How does a protein grip a surface that offers exposed strand backbone, a few hydrophobic side chains and a border of lysines and arginines? Backbone needs well-aligned hydrogen bonds, hydrophobic groups need a matching shape, and charges are costly to take out of water. That was the problem posed by this site on the ribonuclease P protein component from a Planctomycetota bacterium.

The target sequence: MHEYVADNKLRKEEKLLTRAQFDVVFKGGRSAGNKRLVVHCIENQLGHPRLGLVVSTRFGNAVERNRFKRRIREVFRTHKSDIGSHDVVVLPSKRPESRTSTFDELGESLMKLIQKLASSDVQPT

The starting binder, a nanobody: QVQLVESGGGLVQAGGSLRLSCAASGFTVSNHLTYWYRQAPGKEREWVAAIYYFGGGTEYADSVKGRFTISRDNAKNTVYLQMNSLKPEDTAVYYCYVYLGSDYWGQGTQVTVSA

Modelled complex:
């Protein structure tokens, strides 16, 4: 019996790696955004979260793109239990705040958007 | 597959109103961020409006705020742009847009506002 223990590492099984995995999230999931981020999210059956990042060259140069990715990975690593069994794809918004926000503001935005998307999945029909 | 089809454009006098429709297929509009953009001749495509949140989170470009309203009808899987108090400067091709792993644009609908 595997026991998933949420720790602060970003493990291979916690990454979306293939185009097919990303497409499941985009085509079957839901999305939300604010001035900092856009998040796509779908429930998975793994018992742990997975993260995908999409940062286009229009966002900035390689340094800027890697800084954004690094900050999102850090928030993910430290909030896995709150994210739960969801596949999450994160993109910067087109607004300047995606580049100018503090780490704490970015983390708050990410977790608020994920919470909104996860809560919507359980809405009564 | 994902498709966006705009309709409702036309010729209208300044001060008039039009309602644009964006019929979507291949995804559910209530589940995703959807945008309106426009492109005037010789200019770059510019953002006009977005609908972000379930139940009506919306945002507008300053040039249209107070005059344009984005909305959606989830049963028809359709996003709308209500355009009031139209000005000649609003003349453009209007596009519906969504990002779902790729950029998806409609073919556009022409809006022409005469003086």
């Amino acid at each position: 019996m595997h026991e998933y223990v949420a720790d602060n590492k970003l493990r291979k099984e916690e990454k979306l790696l293939t185009r097919a995995q990303f497409d499941v999230v985009f085509k079957g999931g839901r999305s939300a955004g604010n001035k900092r981020l856009v998040v796509h999210c779908i429930e998975n059956q793994l018992g742990h979260p997975r993260l995908g990042l999409v940062v286009s060259t229009r966002f900035g140069n390689a340094v800027e793109r890697n800084r954004f990715k690094r900050r999102i990975r850090e928030v993910f690593r430290t909030h896995k239990s709150d994210i739960g069994s969801h596949d999450v794809v994160v993109l910067p918004s087109k607004r300047p705040e995606s580049r100018t926000s503090t780490f704490d503001e970015l983390g708050e935005s990410l977790m608020k958007l994920i919470q909104k998307l996860a809560s919507s999945d359980v809405q009564p029909t | 597959q994902v498709q966006l089809v705009e309709s409702g454009g036309g010729l209208v006098q300044a001060g008039g109103s039009l309602r644009l429709s964006c019929a979507a297929s291949g995804f559910t509009v209530s589940n995703h961020l959807t945008y309106w953009y426009r492109q005037a001749p010789g200019k770059e495509r510019e953002w006009v409006a977005a609908i972000y949140y379930f139940g009506g989170g919306t945002e507008y470009a300053d040039s249209v705020k107070g005059r344009f309203t984005i909305s959606r009808d989830n049963a028809k899987n359709t996003v709308y742009l209500q355009m009031n108090s139209l000005k000649p400067e609003d003349t453009a091709v209007y596009y519906c847009y969504v990002y779902l792993g790729s950029d998806y644009w409609g073919q556009g609908t022409q809006v022409t506002v005469s003086a």

Residues are numbered sequentially along each chain, without an antibody numbering scheme. Every structure and effect described here was computed, and none was confirmed by experiment. Each mutant was compared with the parent sequence, meaning the best design up to that point.

## Mutant 1: E59S

Let us begin in the binder's CDR2, where E59 formed a salt bridge with target R95. E59S replaced that acid with a short, neutral side chain. The change was predicted to weaken binding greatly, and no reliable pose emerged. Serine probably had neither the reach nor the charge to hold the arginine.

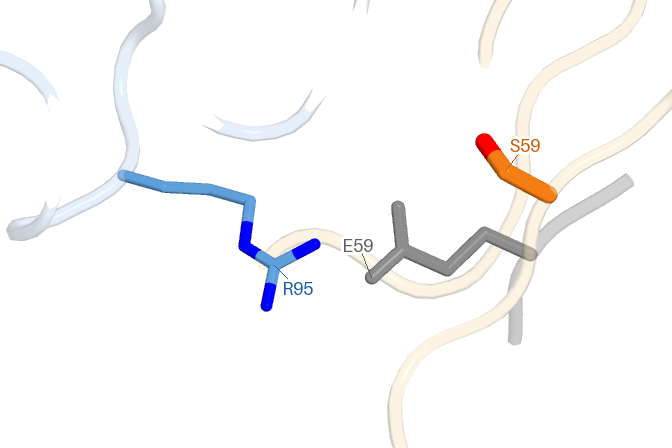
E59S beside target R95, with the old side chain in gray, the new one in orange and target residues in blue. In every panel, a dashed line is a polar contact in that particular model; the text counts only contacts that most of the models share.

## Mutant 2: G101P

G101P put a proline into CDR3, where the glycine had only grazed target R19 and F26. The modelled interface deteriorated sharply, leaving no trustworthy placement of the binder. Such faint contacts hardly explained the loss. Perhaps the loop needed a backbone shape that proline's ring forbids.

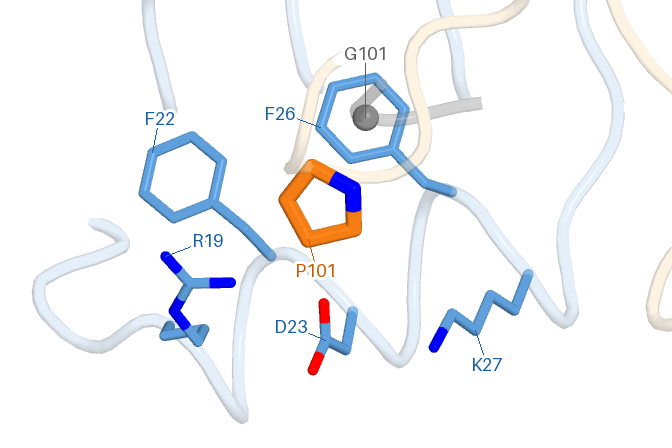
G101P with target R19, F22, D23, F26 and K27.

## Mutant 3: Y52A

Y52A trimmed a CDR2 tyrosine that made only glancing contact with target G33. This was expected to help, and the mutant became the parent sequence.

The alanine packed against target A32. Its neighbour, binder Y53, also gained packing on that residue, a main-chain hydrogen bond with target S31 and a hydrogen bond to the backbone of target K116. Removing the ring apparently let the loop settle against the strand.

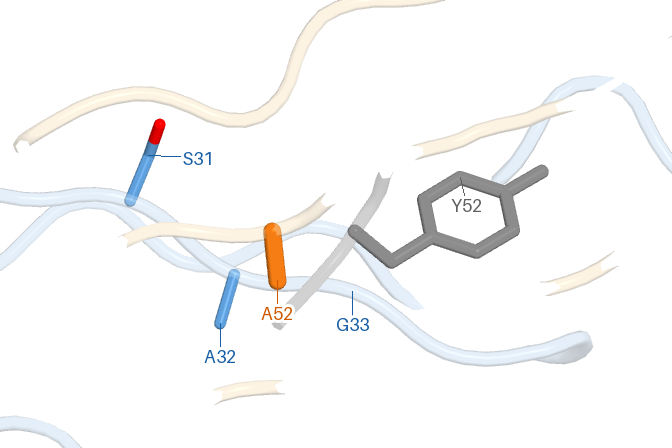
Y52A with target S31, A32 and G33.

## Mutant 4: Y99F

In CDR3, Y99 rested on target F26 and L91 and made a backbone hydrogen bond to target H40. Y99F removed its hydroxyl. Predicted binding was essentially unchanged, so the parent sequence stayed.

Phenylalanine kept those contacts and added target V54, while binder H32 lost its hydrogen bond to the backbone of target G29. The gain and loss may have cancelled.

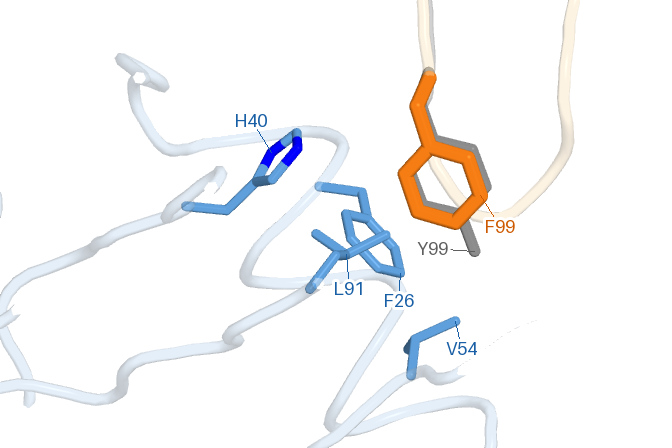
Y99F with target F26, H40, V54 and L91.

## Mutant 5: Y53W

Y53W enlarged a well-connected CDR2 residue. The tyrosine lay against target R30, S31, A32, K116 and L117 and hydrogen-bonded to the backbones of S31 and K116. The change was predicted to destabilize the complex and was dropped.

Tryptophan reached target S120, but gave up the hydrogen bonds and the packing on A32 and K116. The larger ring probably could not sit where tyrosine had.

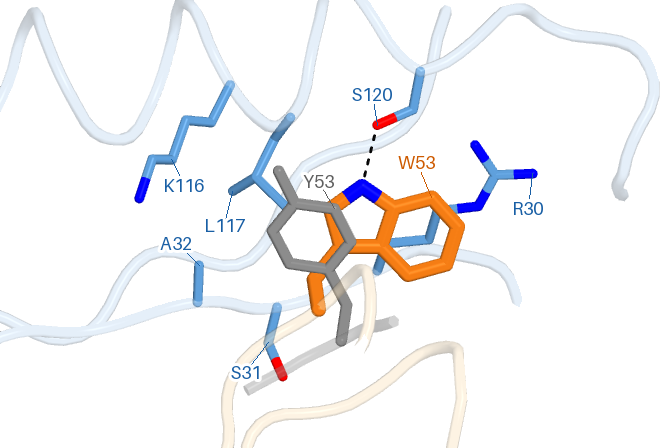
Y53W with target R30, S31, A32, K116, L117 and S120.

## Mutant 6: L33G

Now consider CDR1, where L33 hydrogen-bonded through its backbone to target S31 and packed on target S31, A32 and V38. L33G removed the side chain. It was expected to hurt badly, and no dependable pose was found. Glycine can make the same backbone bonds, so the leucine side chain presumably supplied packing that held them in place.

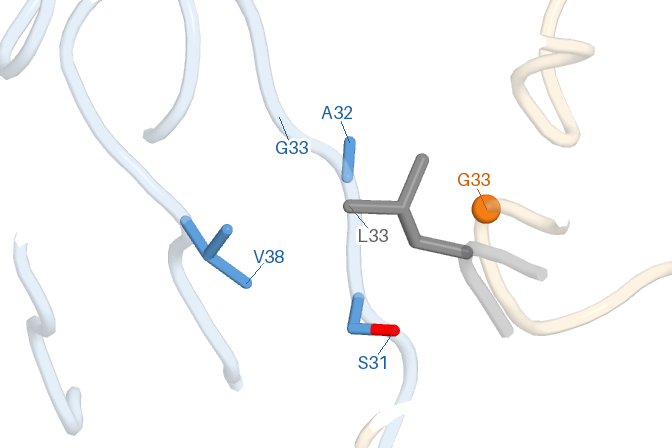
L33G with target S31, A32, G33 and V38.

## Mutant 7: D103N

D103 of CDR3 only brushed target K94, and D103N turned its acid into an amide of similar size. Predicted binding weakened drastically, with no convincing arrangement of the complex. The light contact gave little warning. A negative charge near this basic surface may have mattered even without a close ion pair.

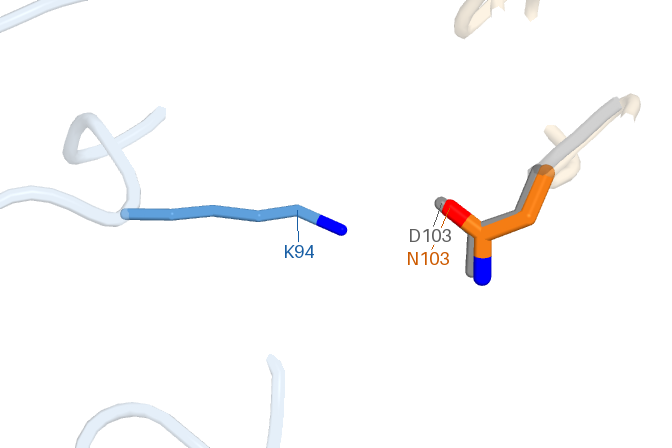
D103N beside target K94.

## Mutant 8: Y35T

Y35T shortened a tyrosine at the end of CDR1 that had scarcely reached target V38. The modelled interface improved, and the change joined Y52A in the parent sequence.

Threonine made no consistent contact with the target, so direct contacts did not explain the gain. It may have relieved crowding, or suited the binder's own strand, as β-branched residues often do.

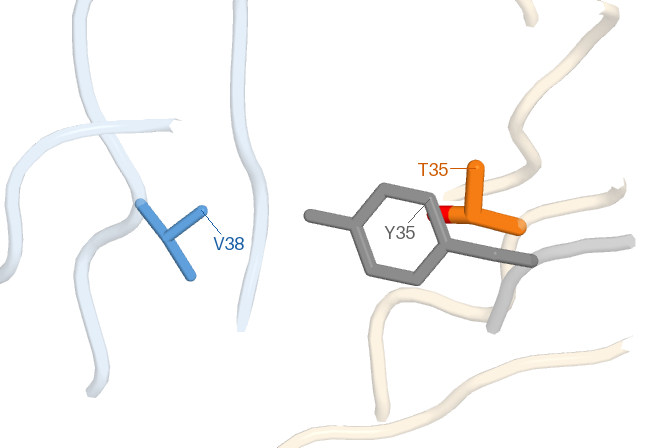
Y35T near target V38.

## Mutant 9: L33R

In this parent sequence, binder L33 covered target S31, A32, G33 and V38 and retained its backbone bonding to S31. L33R introduced a long, charged side chain. A large destabilization of the complex was predicted, and the binder found no credible position. Burying a positive charge against this uncharged patch was probably too costly.

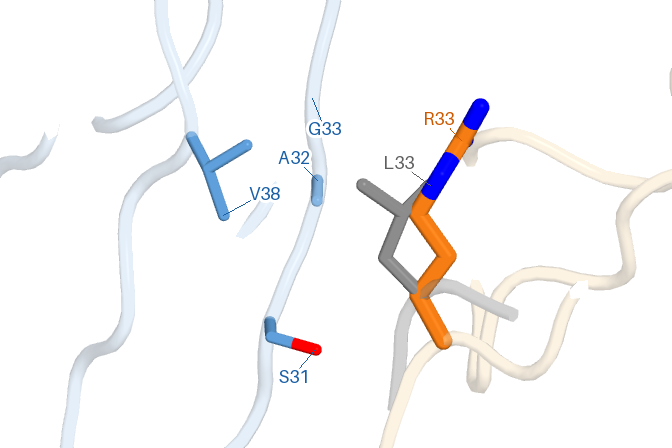
L33R with target S31, A32, G33 and V38.

## Mutant 10: Y99F

Y99F was tried again, now with T35 in the binder. The tyrosine still packed on target F26 and L91, with its backbone bonded to target H40. This time the change was predicted to strengthen binding, and it was carried forward.

Phenylalanine again preserved those contacts and added target V54, but now no contact was lost elsewhere. A nonpolar ring plausibly suited this hydrophobic cluster. Notice that the benefit appeared only after Y35T: the same change can fare differently in a different background.

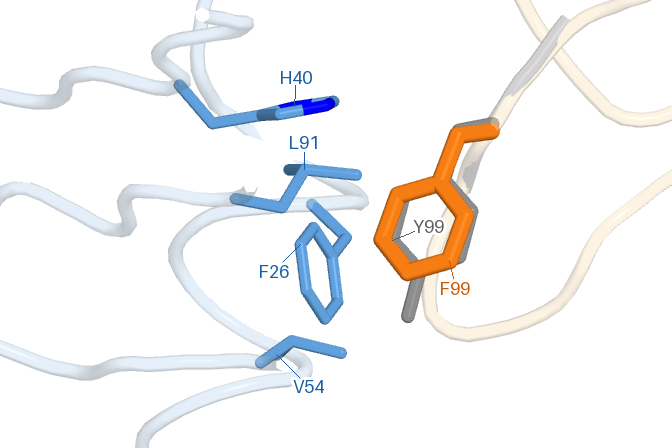
Y99F with target F26, H40, V54 and L91.

## Mutant 11: Y53L

Y53L offered an aliphatic side chain in place of the binder tyrosine that packed on target R30, A32, K116 and L117 and bonded to the backbones of S31 and K116. The modelled interface deteriorated severely.

Leucine kept the packing except on R30, but lost the hydrogen bonds. Binder H32 moved against R30 and released the backbone of target F26, while binder L33 and W105 lost packing on target S31 and K94, respectively. Hydrophobicity alone apparently could not replace the tyrosine's flat ring and hydroxyl.

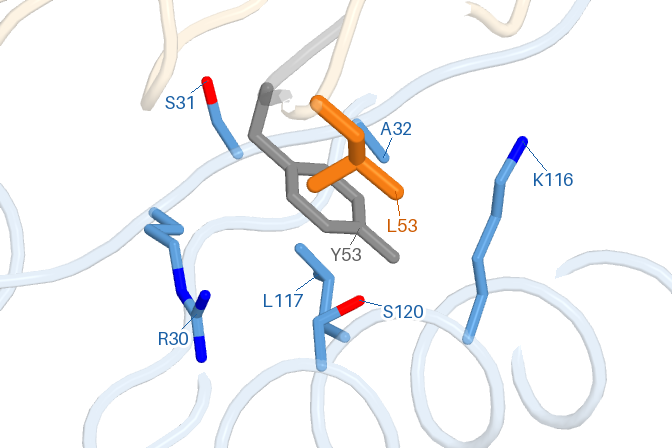
Y53L with target R30, S31, A32, K116, L117 and S120.

## Mutant 12: D103Y

By now, binder D103 formed a salt bridge with target K94. D103Y exchanged it for a neutral aromatic residue. The change was expected to hurt greatly, and it yielded no reliable pose. As with asparagine, the missing charge was the likely cause, although bulk may have added to it.

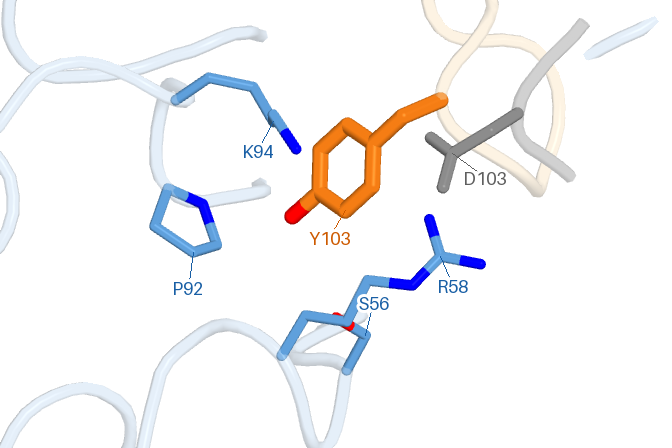
D103Y with target S56, R58, P92 and K94.

## Mutant 13: G56D

G56 in CDR2 made a backbone hydrogen bond to target K116, and G56D placed an acid beside that lysine. Binding was predicted to weaken substantially.

A salt bridge with K116 did form, replacing the backbone bond. Binder F54 also gained packing on target A32 and K116, and binder H32 on target R30. Yet binder Y53 lost its main-chain bond to target S31, binder L33 its packing there, and binder H32 its bond to target F26. The new ion pair seemed to come at the price of the fit along the strand.

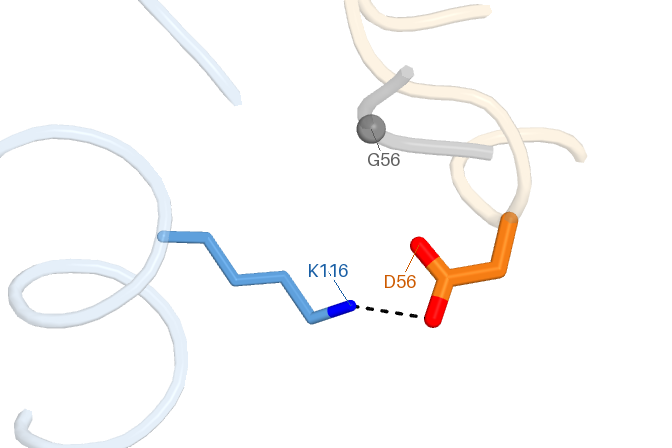
G56D beside target K116, with the old binder laid onto the new pose.

## Mutant 14: D103S

D103S put a small polar residue in place of the binder aspartate paired with target K94. This was predicted to destabilize the complex markedly.

The binder adopted a different pose, with the serine hydrogen-bonded to the backbone of target A118. Amide, aromatic and hydroxyl replacements had all fared poorly, suggesting that the charge helped to orient the binder.

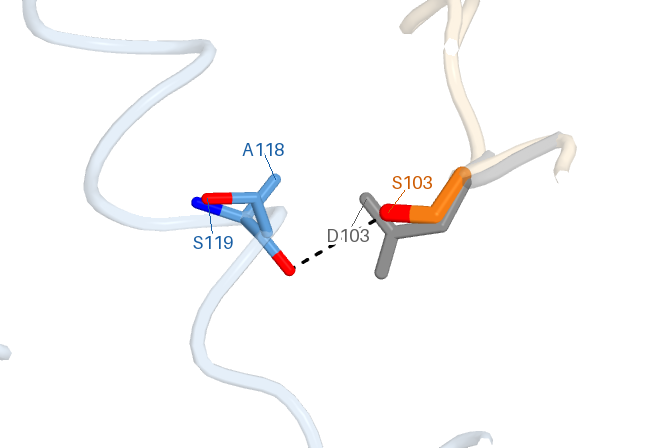
D103S with target A118 and S119, with the old binder laid onto the new pose.

## Mutant 15: L33I

L33I merely moved a branch in the binder leucine, which packed on target S31, A32, G33 and V38 and bonded through its backbone to S31. The modelled interface deteriorated a great deal.

Isoleucine kept everything except the contact with V38, and binder H32 gained packing on target R30. That was a modest difference for so large an effect. Together with the glycine and arginine results, it suggested a need for leucine's particular nonpolar shape.

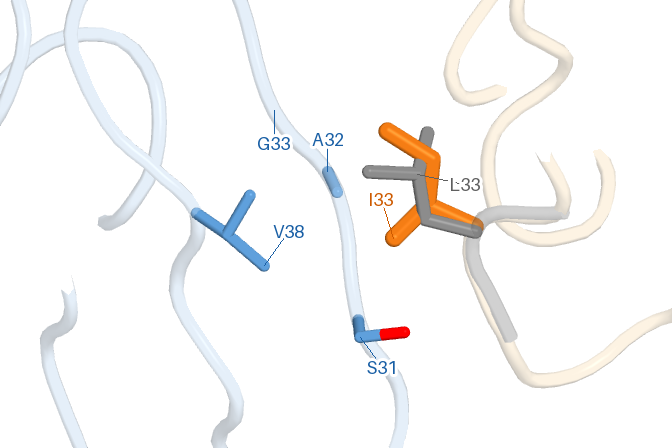
L33I with target S31, A32, G33 and V38.

## Mutant 16: Y53W

Y53W returned with T35 and F99 in the binder. The tyrosine still lay on target R30, A32, K116 and L117, bonded to the backbones of S31 and K116. Once more, the change was expected to hurt.

Tryptophan kept R30, L117 and, this time, the S31 bond, but lost A32 and K116. Binder G56 also released K116, although binder Y37 gained packing on target K94. Every replacement for Y53 had lost the bond to the K116 backbone, pointing to a role for the hydroxyl.

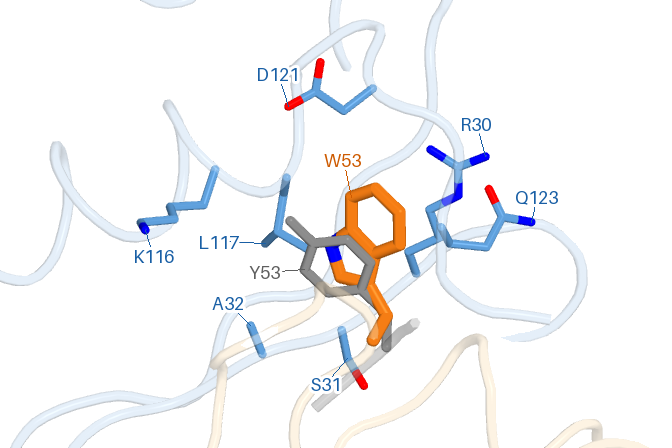
Y53W with target R30, S31, A32, K116, L117, D121 and Q123.

## Mutant 17: A52V

A52V added a little bulk to the CDR2 alanine that sat against target A32. It was predicted to weaken binding, and the parent sequence was retained.

Valine traded that packing for a main-chain hydrogen bond with target G33. Binder H32, F54 and F99 gained packing on target R30, V122 and H40, respectively. However, H32 lost its bond to target F26, and binder L33 and Y53 lost packing on target S31 and R30. Since alanine outdid both tyrosine and valine, space here was probably tight.

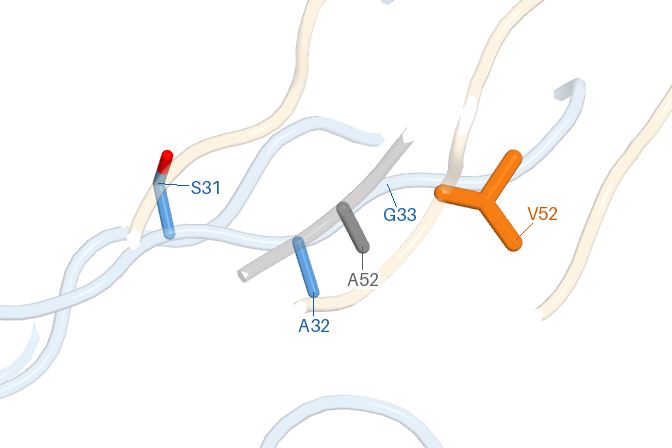
A52V with target S31, A32 and G33.

## What the predictions favored

The best design carried Y35T, Y52A and Y99F. Its interface was modelled with confidence, and it was predicted to bind far better than the starting nanobody.

The final sequence: QVQLVESGGGLVQAGGSLRLSCAASGFTVSNHLTTWYRQAPGKEREWVAAIAYFGGGTEYADSVKGRFTISRDNAKNTVYLQMNSLKPEDTAVYYCYVFLGSDYWGQGTQVTVSA

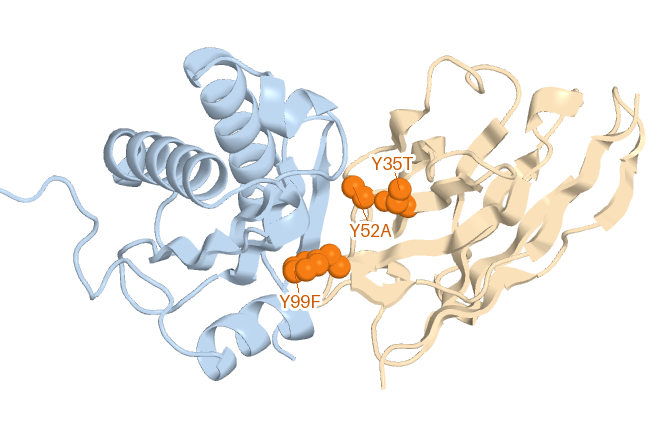
The whole final complex, with the target in pale blue, the binder in pale orange and the side chains changed from the start as orange spheres.

So what did this target want? The predictions favored a close fit along target R30 to G33, with binder N31, H32, L33 and Y53 all hydrogen-bonded to target S31. They favored leucine at binder position 33 to reach target V38, and tyrosine at 53 to link the strand to target K116 and L117. Smaller residues did better at binder positions 52 and 35, alanine and threonine respectively. With that threonine present, phenylalanine at 99 best suited target F26, V54 and L91. At the basic edge, the predictions favored the acids E59 and D103 on the binder, facing target R95 and K94.

They argued against neutralizing either acid, adding bulk at binder position 52, swapping L33 or Y53 even for similar residues, and putting aspartate or proline in place of binder G56 and G101, respectively. Above all, they disfavored winning a new contact at the expense of the fit along the target's strand.